Tuning a minibinder against a tautomerase-like protein

The target was a 4-oxalocrotonate tautomerase-like domain-containing protein from Actinomycetes, possibly just one domain of it. The site spanned its N-terminus, helical surfaces, nearby loops and C-terminal tail.

Target sequence: MPHLTVHALESDLVGREAALIEKLTDAVVAVYGEWARSIAVVQLIGLPRGRWGIGGLSAEAPSPSVTFGIKEGAFSRPDADEIIARLVAGVTDAIAAVLGERVRSGVTIEFVGTRPGRSGVGGVVVTS

Starting binder, 81 residues: SDYDDLTPEERSKRQALIRLFFYENEDKMLNYFKYKRKYEKMLKNGEITEEEFKELVKELDKKFKKLYDKYMKKVDEKLKR

The two are predicted to dock like this:
Amino acid sequence: MPHLTVHALESDLVGREAALIEKLTDAVVAVYGEWARSIAVVQLIGLPRGRWGIGGLSAEAPSPSVTFGIKEGAFSRPDADEIIARLVAGVTDAIAAVLGERVRSGVTIEFVGTRPGRSGVGGVVVTS
Amino acid sequence: SDYDDLTPEERSKRQALIRLFFYENEDKMLNYFKYKRKYEKMLKNGEITEEEFKELVKELDKKFKKLYDKYMKKVDEKLKR
């Protein structure tokens, strides 16, 4: 399941949560297909000012950061570069559309691949 | 609905089974992009019309939803027994 964790300033998220979840889900669906809409997970984590440090200092206006959970095998697919490019563009577009164009250039996305045997559901290791 | 009839424990188990479906089938489901990209290239190259492209994508969505729905029937059967 695509699993997105978004860190942003709480002040940027307030009043925009539903729209952001919807637009991020749209970005996932554009790659995975409509069936994925019901299983995509989006989590929004708001940080208060003073809790986002850059270079040892509190950042004044950090852009959101995204961790995108995906099976590691996706990186080895013949179409992996295009999948990643489409997800990067779509997720960035979703954030900019909802939070404002000025955040676009600073949006960061990290893809975290999970190998077989390196995840668990309900206390059971997922072997595939 | 059948979901509203589930106990909290059954709802939690159902969600876990759905997550397991995703982990087991994510690679197959990313093949959706492989086929959609093929159709996009055909459209760009003039091999199909916009109407034909939309119909192919609609059929692709239907096929992948069918795989998901088949798995969900198994999940729901497990929860009831």

The binder's first helix made most of the contacts, running from the target's M1 and V121 past W35 to R77 and R86. All structures and outcomes here were computed, not measured. Each round made swaps in the parent, the best design so far, and was compared with it.

1. Y32W strengthened the modelled interaction and was kept. The binder's tyrosine, on the first helix, had rested on target Y32 and G33. Tryptophan also reached target A30, V31 and W35, so its broader ring may have covered this largely nonpolar patch more fully.

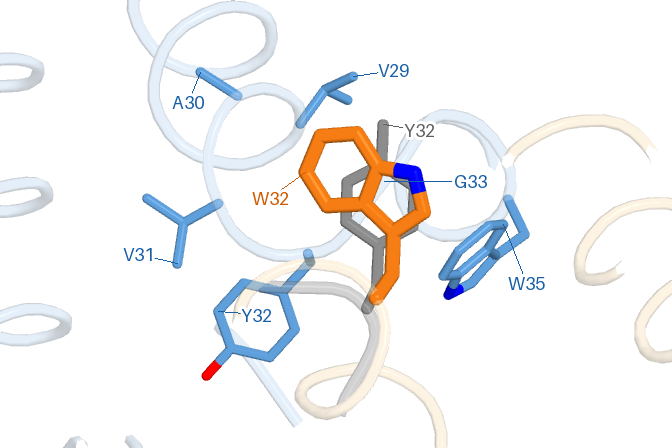
Y32W beside target V31, Y32, G33 and W35, with the old side chain gray, the new one orange and target residues blue. These views use one predicted model apiece and draw its polar contacts as dashes; the text goes by what most predictions agree on, which may be fewer bonds.

2. With K34Y, the modelled interaction grew stronger again, and the swap joined the parent. Lysine had only grazed target R77 and D79, whereas tyrosine lay against D79. A rigid ring probably offered that loop a steadier surface than a flexible, charged chain did.

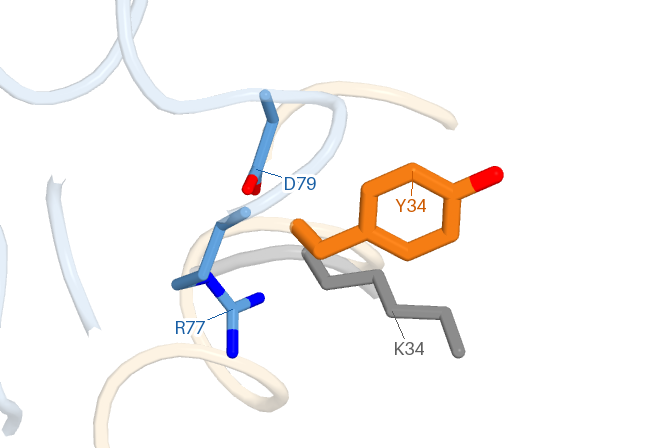
K34Y beside target R77 and D79.

3. N31D/L79F gave a stronger modelled interaction, and both swaps were carried forward. Aspartate turned a hydrogen bond with the positively charged target R77 into a salt bridge. Binder position 79, on the second helix, had no lasting contact before or after. The salt bridge was the likelier cause, although neither swap was tested alone.

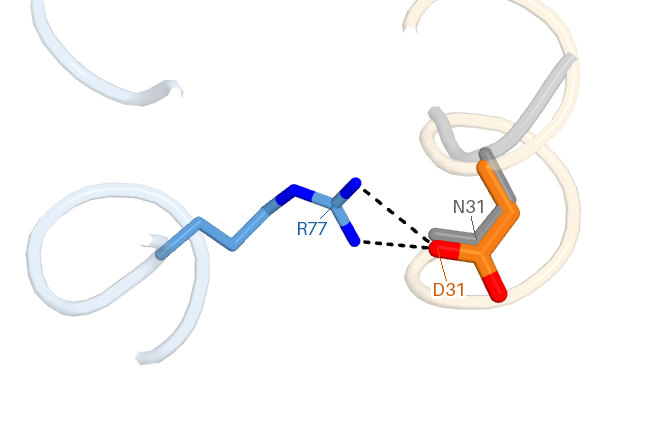
N31D beside target R77.

4. A16E weakened the modelled interaction and was dropped. The first-helix alanine had brushed target V121, while glutamate found no stable partner, and binder I18 left target I39. A charge may have been a poor neighbor for the nonpolar valine.

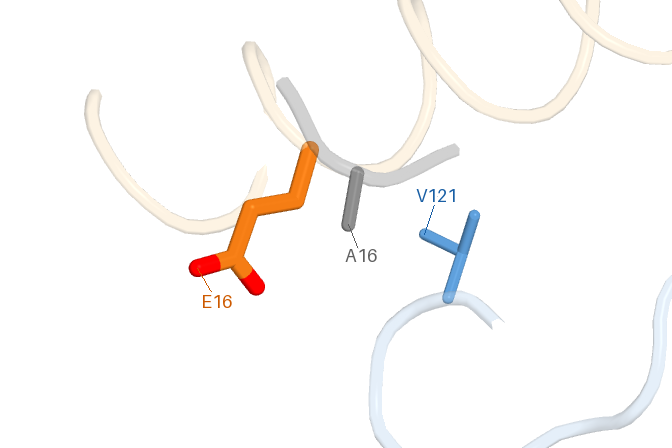
A16E beside target V121.

5. The reversal W32Y made the modelled interaction weaker, so tryptophan stayed. Tyrosine retained contact with target W35 but gave up target V31, Y32 and G33, in agreement with round 1.

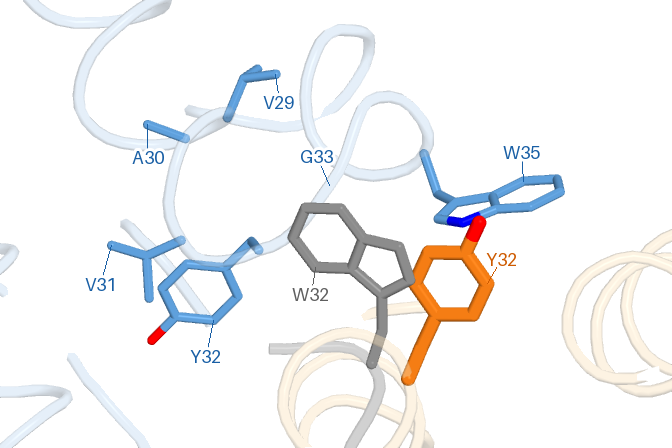
W32Y beside target V31, Y32, G33 and W35.

6. W32R left the modelled interaction about the same and was not adopted. Arginine lost the ring's packing and only skimmed target G33, while binder L20 and E24 gained contacts with the target's tail. These may have compensated, but ring coverage alone could not explain the results at this position.

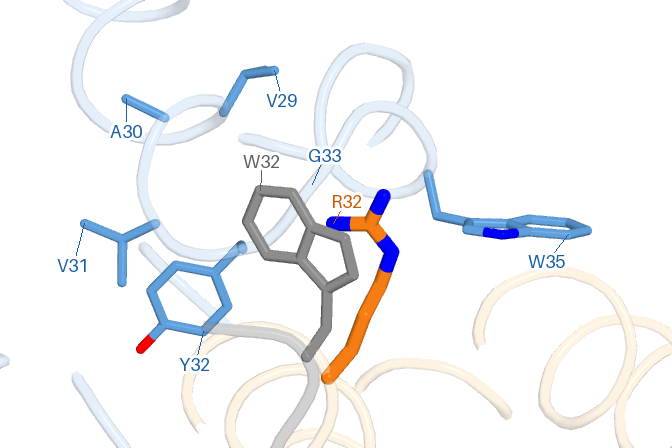
W32R beside target V31, Y32, G33 and W35.

7. After I18T/E24N, the modelled interaction was weaker, and the parent stood. Threonine touched target I39 as isoleucine had. Binder E24 had scarcely met the tail, whereas asparagine hydrogen-bonded to target T127 and S128. These contacts did not account for the decline.

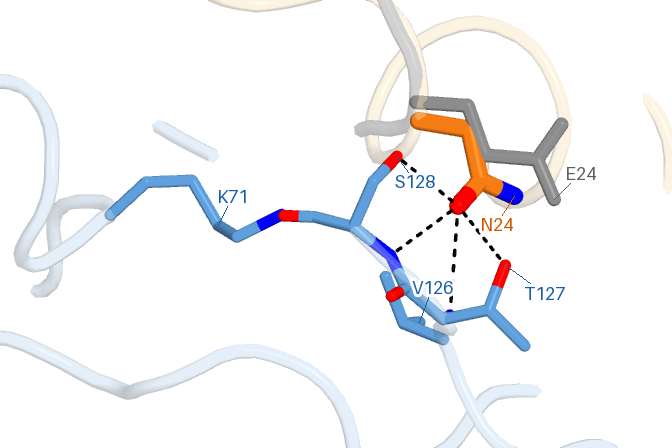
E24N beside target K71, T127 and S128.

8. F22L/K36L/R37Y weakened the modelled interaction and was set aside. Phenylalanine had covered target P2, Y32, A36 and I39, but the smaller leucine held only I39. Binder position 36 had no steady partner either way. Tyrosine removed a positive charge near target R86 and lay against E82. The responsible swap could not be singled out.

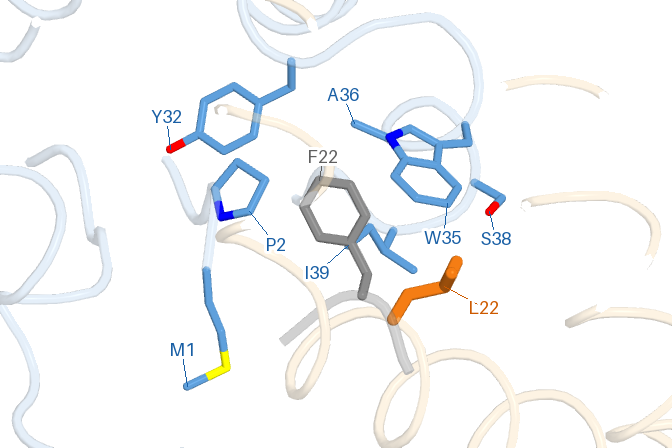
F22L beside target P2, Y32, A36 and I39.

9. I18T/R37Y/K65Q made little difference to the modelled interaction, so the parent remained. Threonine still met target I39, tyrosine hydrogen-bonded to target E82, and glutamine lost a faint contact with target W35. Binder D27 also lost its salt bridge to target R77, so gains and losses may have cancelled.

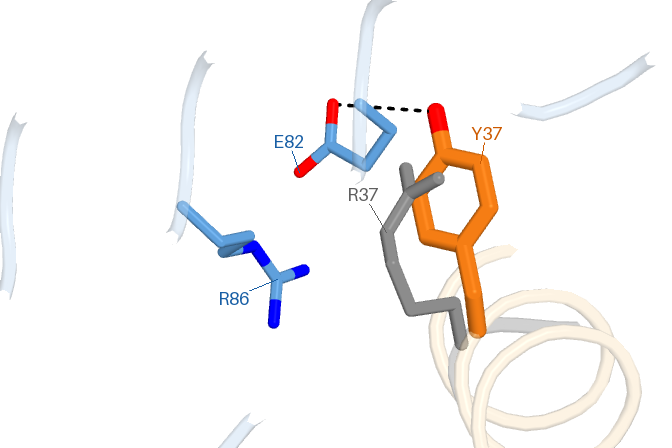
R37Y beside target E82 and R86.

10. With K65Q alone, the modelled interaction was essentially unchanged, and the swap was not kept. Both side chains only brushed target W35 from the second helix, suggesting that this peripheral charge mattered little.

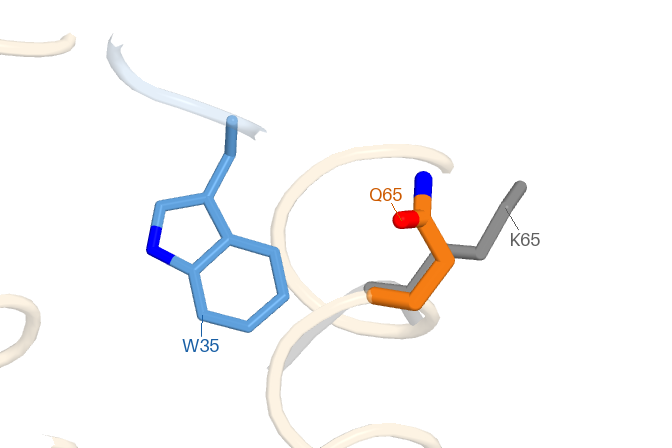
K65Q beside target W35.

11. The modelled interaction became weaker with E24N/F64Y/K74E, which was discarded. Asparagine again bonded to target T127 and S128. On the second helix, tyrosine kept phenylalanine's contact with target W35, and position 74 stayed off the interface. Binder E26 lost its hydrogen bond to the backbone of target K71, one possible cost.

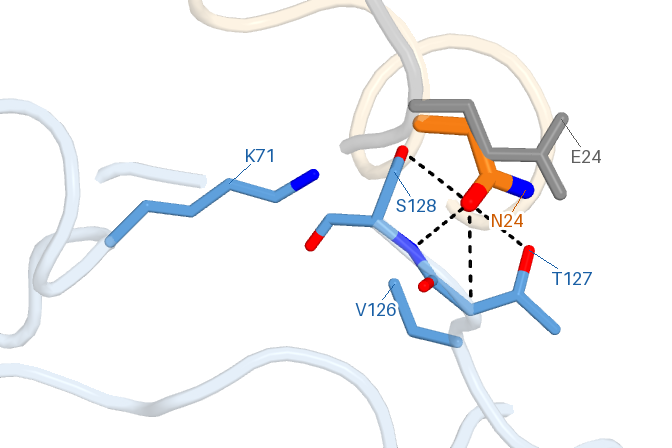
E24N beside target K71, T127 and S128.

12. F22R/Y23W produced a weaker modelled interaction and went no further. Arginine kept target P2 and I39 and added M1, but lost Y32 and A36. Tryptophan extended the packing at binder position 23 to target K71 and V121. Placing a charge in largely nonpolar surroundings may have outweighed that added coverage.

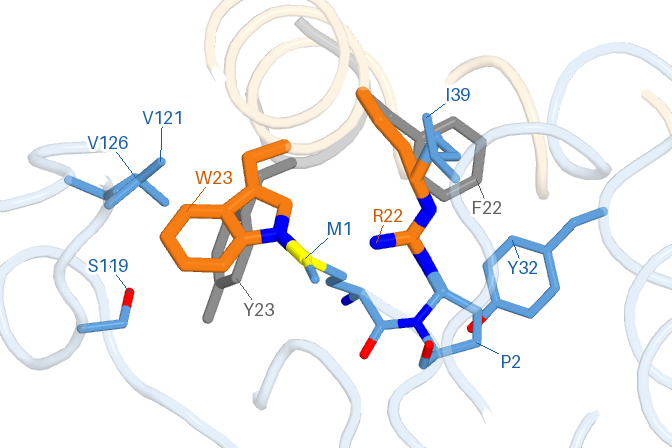
F22R/Y23W beside target M1, P2, Y32, I39 and V121.

13. Y23L/D31E also weakened the modelled interaction, leaving the parent in place. Leucine kept target M1 and V126 and traded S119 for V121. Glutamate, despite carrying aspartate's charge, lost the salt bridge to target R77. Side-chain length may therefore have mattered, though the swaps were not separated.

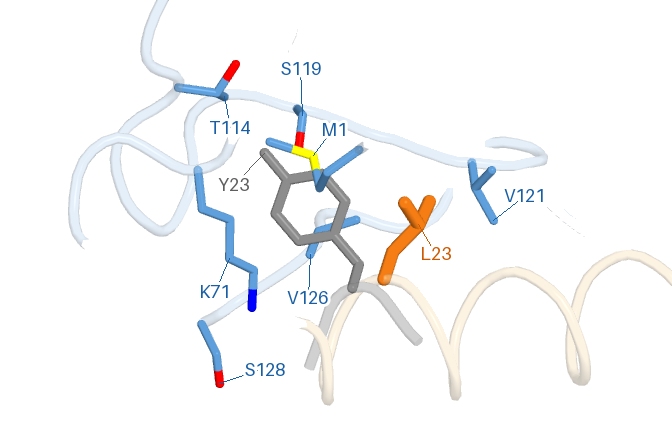
Y23L beside target M1, S119, V121 and V126.

14. E24Q/D31N/Y34K made the modelled interaction much weaker and was dropped. Glutamine, like glutamate, made only glancing contact with the tail. The other swaps undid the salt bridge to target R77 and the packing on D79. Reversing changes from rounds 2 and 3 together plausibly explained the large loss.

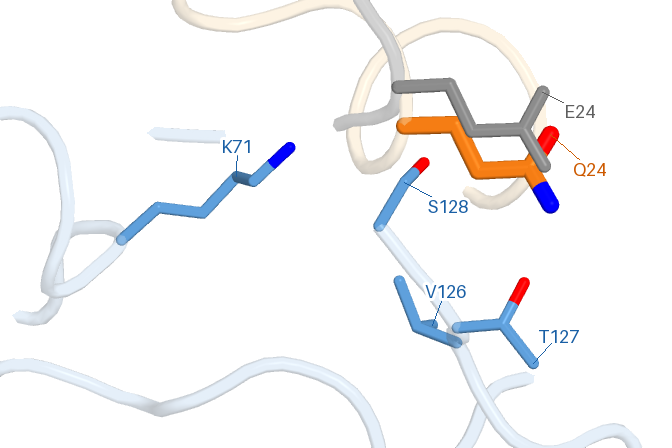
E24Q beside target K71, V126 and S128.

15. Under R19N/L20D/F33Y, the modelled interaction held roughly level, and the parent was retained. Asparagine loosened arginine's contacts with target M1 and I39, and aspartate gave up leucine's contact with V121. Tyrosine preserved packing on target V31, I83 and R86, though not E82. The contacts at binder positions 19 and 20 thus seemed dispensable in this combination.

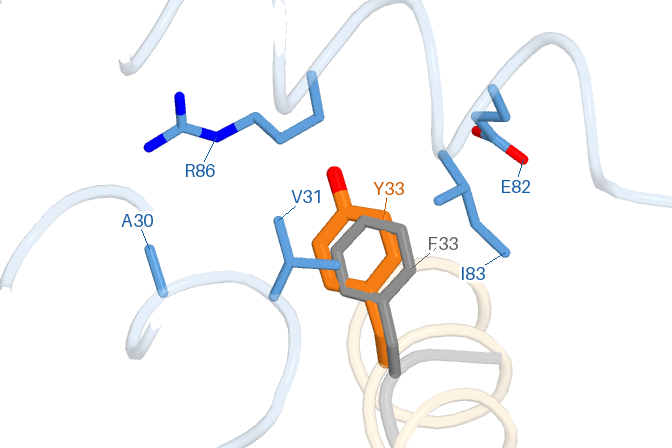
F33Y beside target V31, E82, I83 and R86.

16. F22L/E24N/R37Y strengthened the modelled interaction and became the new parent. Leucine held only target I39, asparagine hydrogen-bonded to T127 and S128, and tyrosine replaced the like-charge pairing near R86 with packing and a hydrogen bond to E82. Binder Y23 also gained target I39, and binder E26 shifted from target Y32 to W35. Each swap had already appeared in a weaker design, so their value apparently depended on their companions.

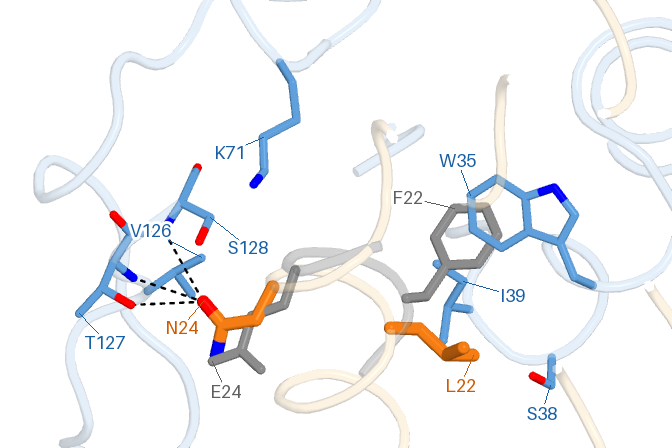
F22L/E24N beside target I39, T127 and S128.

17. Y23W/N24T/F33K left the modelled interaction far weaker and was not kept. Tryptophan lost target I39 while gaining S119 and G120, and threonine retained only a backbone hydrogen bond to S128. Lysine gave up phenylalanine's packing on target D79, E82, I83 and R86 and put a positive charge near R86. Repulsion and lost tail bonds could both have contributed.

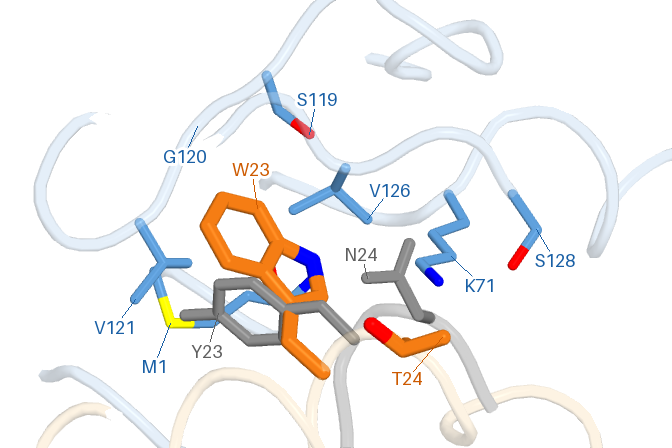
Y23W/N24T beside target M1, V121, V126 and S128.

18. A much weaker modelled interaction followed F33W/Y34N, so the parent stayed. Tryptophan left phenylalanine's place among target V31, I83 and R86 for target Y32 and G33, which binder W32 lost. Asparagine moved from tyrosine's partners, target P78 and D79, to I83 and R86. The larger ring may have fitted poorly and displaced its neighbors, although the smaller residue beside it could also have been responsible.

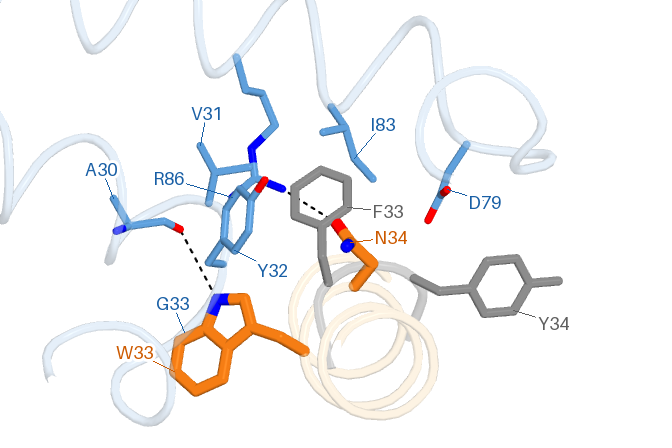
F33W/Y34N beside target Y32, G33, D79, I83 and R86.

19. D27P/M29W weakened the modelled interaction and was discarded. Proline met target K71 but lost aspartate's salt bridge to R77, and proline also tends to strain helices. Tryptophan still lay against target W35 but lost methionine's backbone hydrogen bond to it. Either swap might have caused the decline.

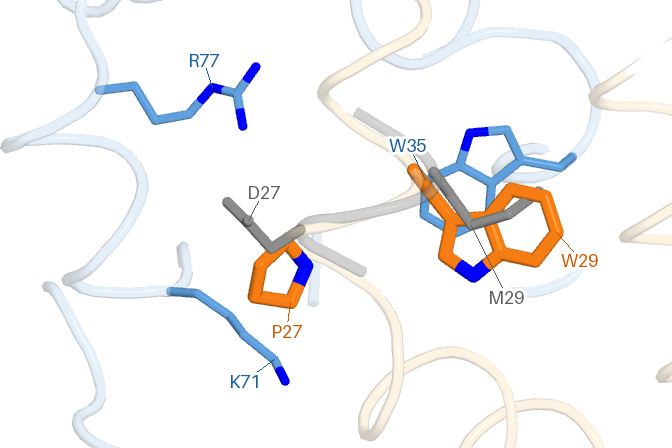
D27P/M29W beside target W35, K71 and R77.

The best design came from round 16 and carried F22L/E24N/N31D/Y32W/K34Y/R37Y/L79F. Its modelled interaction was far stronger than the starting binder's, and its interface was predicted with confidence.

Final binder: SDYDDLTPEERSKRQALIRLFLYNNEDKMLDWFYYKYKYEKMLKNGEITEEEFKELVKELDKKFKKLYDKYMKKVDEKFKR

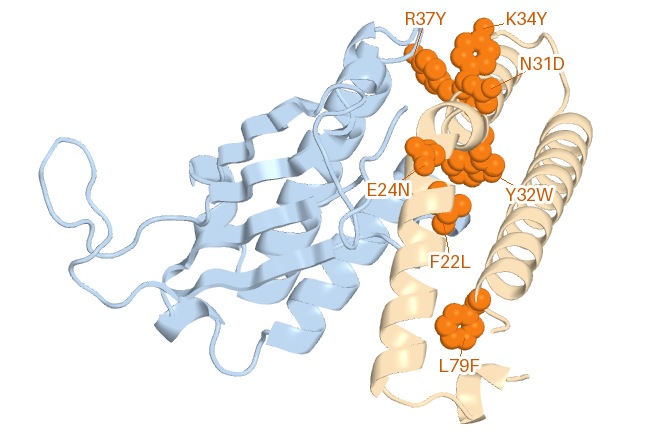
The final complex, with the target pale blue, the binder pale orange and side chains that differ from the start as orange spheres.

For this target, the predictions favored a helix combining nonpolar packing with well-placed charges. Binder Y23 covered target M1, I39, V121 and V126, while binder M29, L30 and Y68 lay against target W35. Aspartates at binder positions 27 and 31 paired with target R77, and binder E40 paired with target R86. Position 33 suited phenylalanine or tyrosine against target V31, I83 and R86, and position 34 suited tyrosine against target D79. At position 32, tryptophan was favored over tyrosine, though arginine did about as well. Binder L22, N24 and Y37, facing target I39, the tail and E82 respectively, were favored as a set.

The predictions argued against glutamate at binder position 16. With less certainty, because the swaps came in groups, they also disfavored arginine at 22, tryptophan at 23, lysine or tryptophan at 33, and losing either salt bridge to target R77.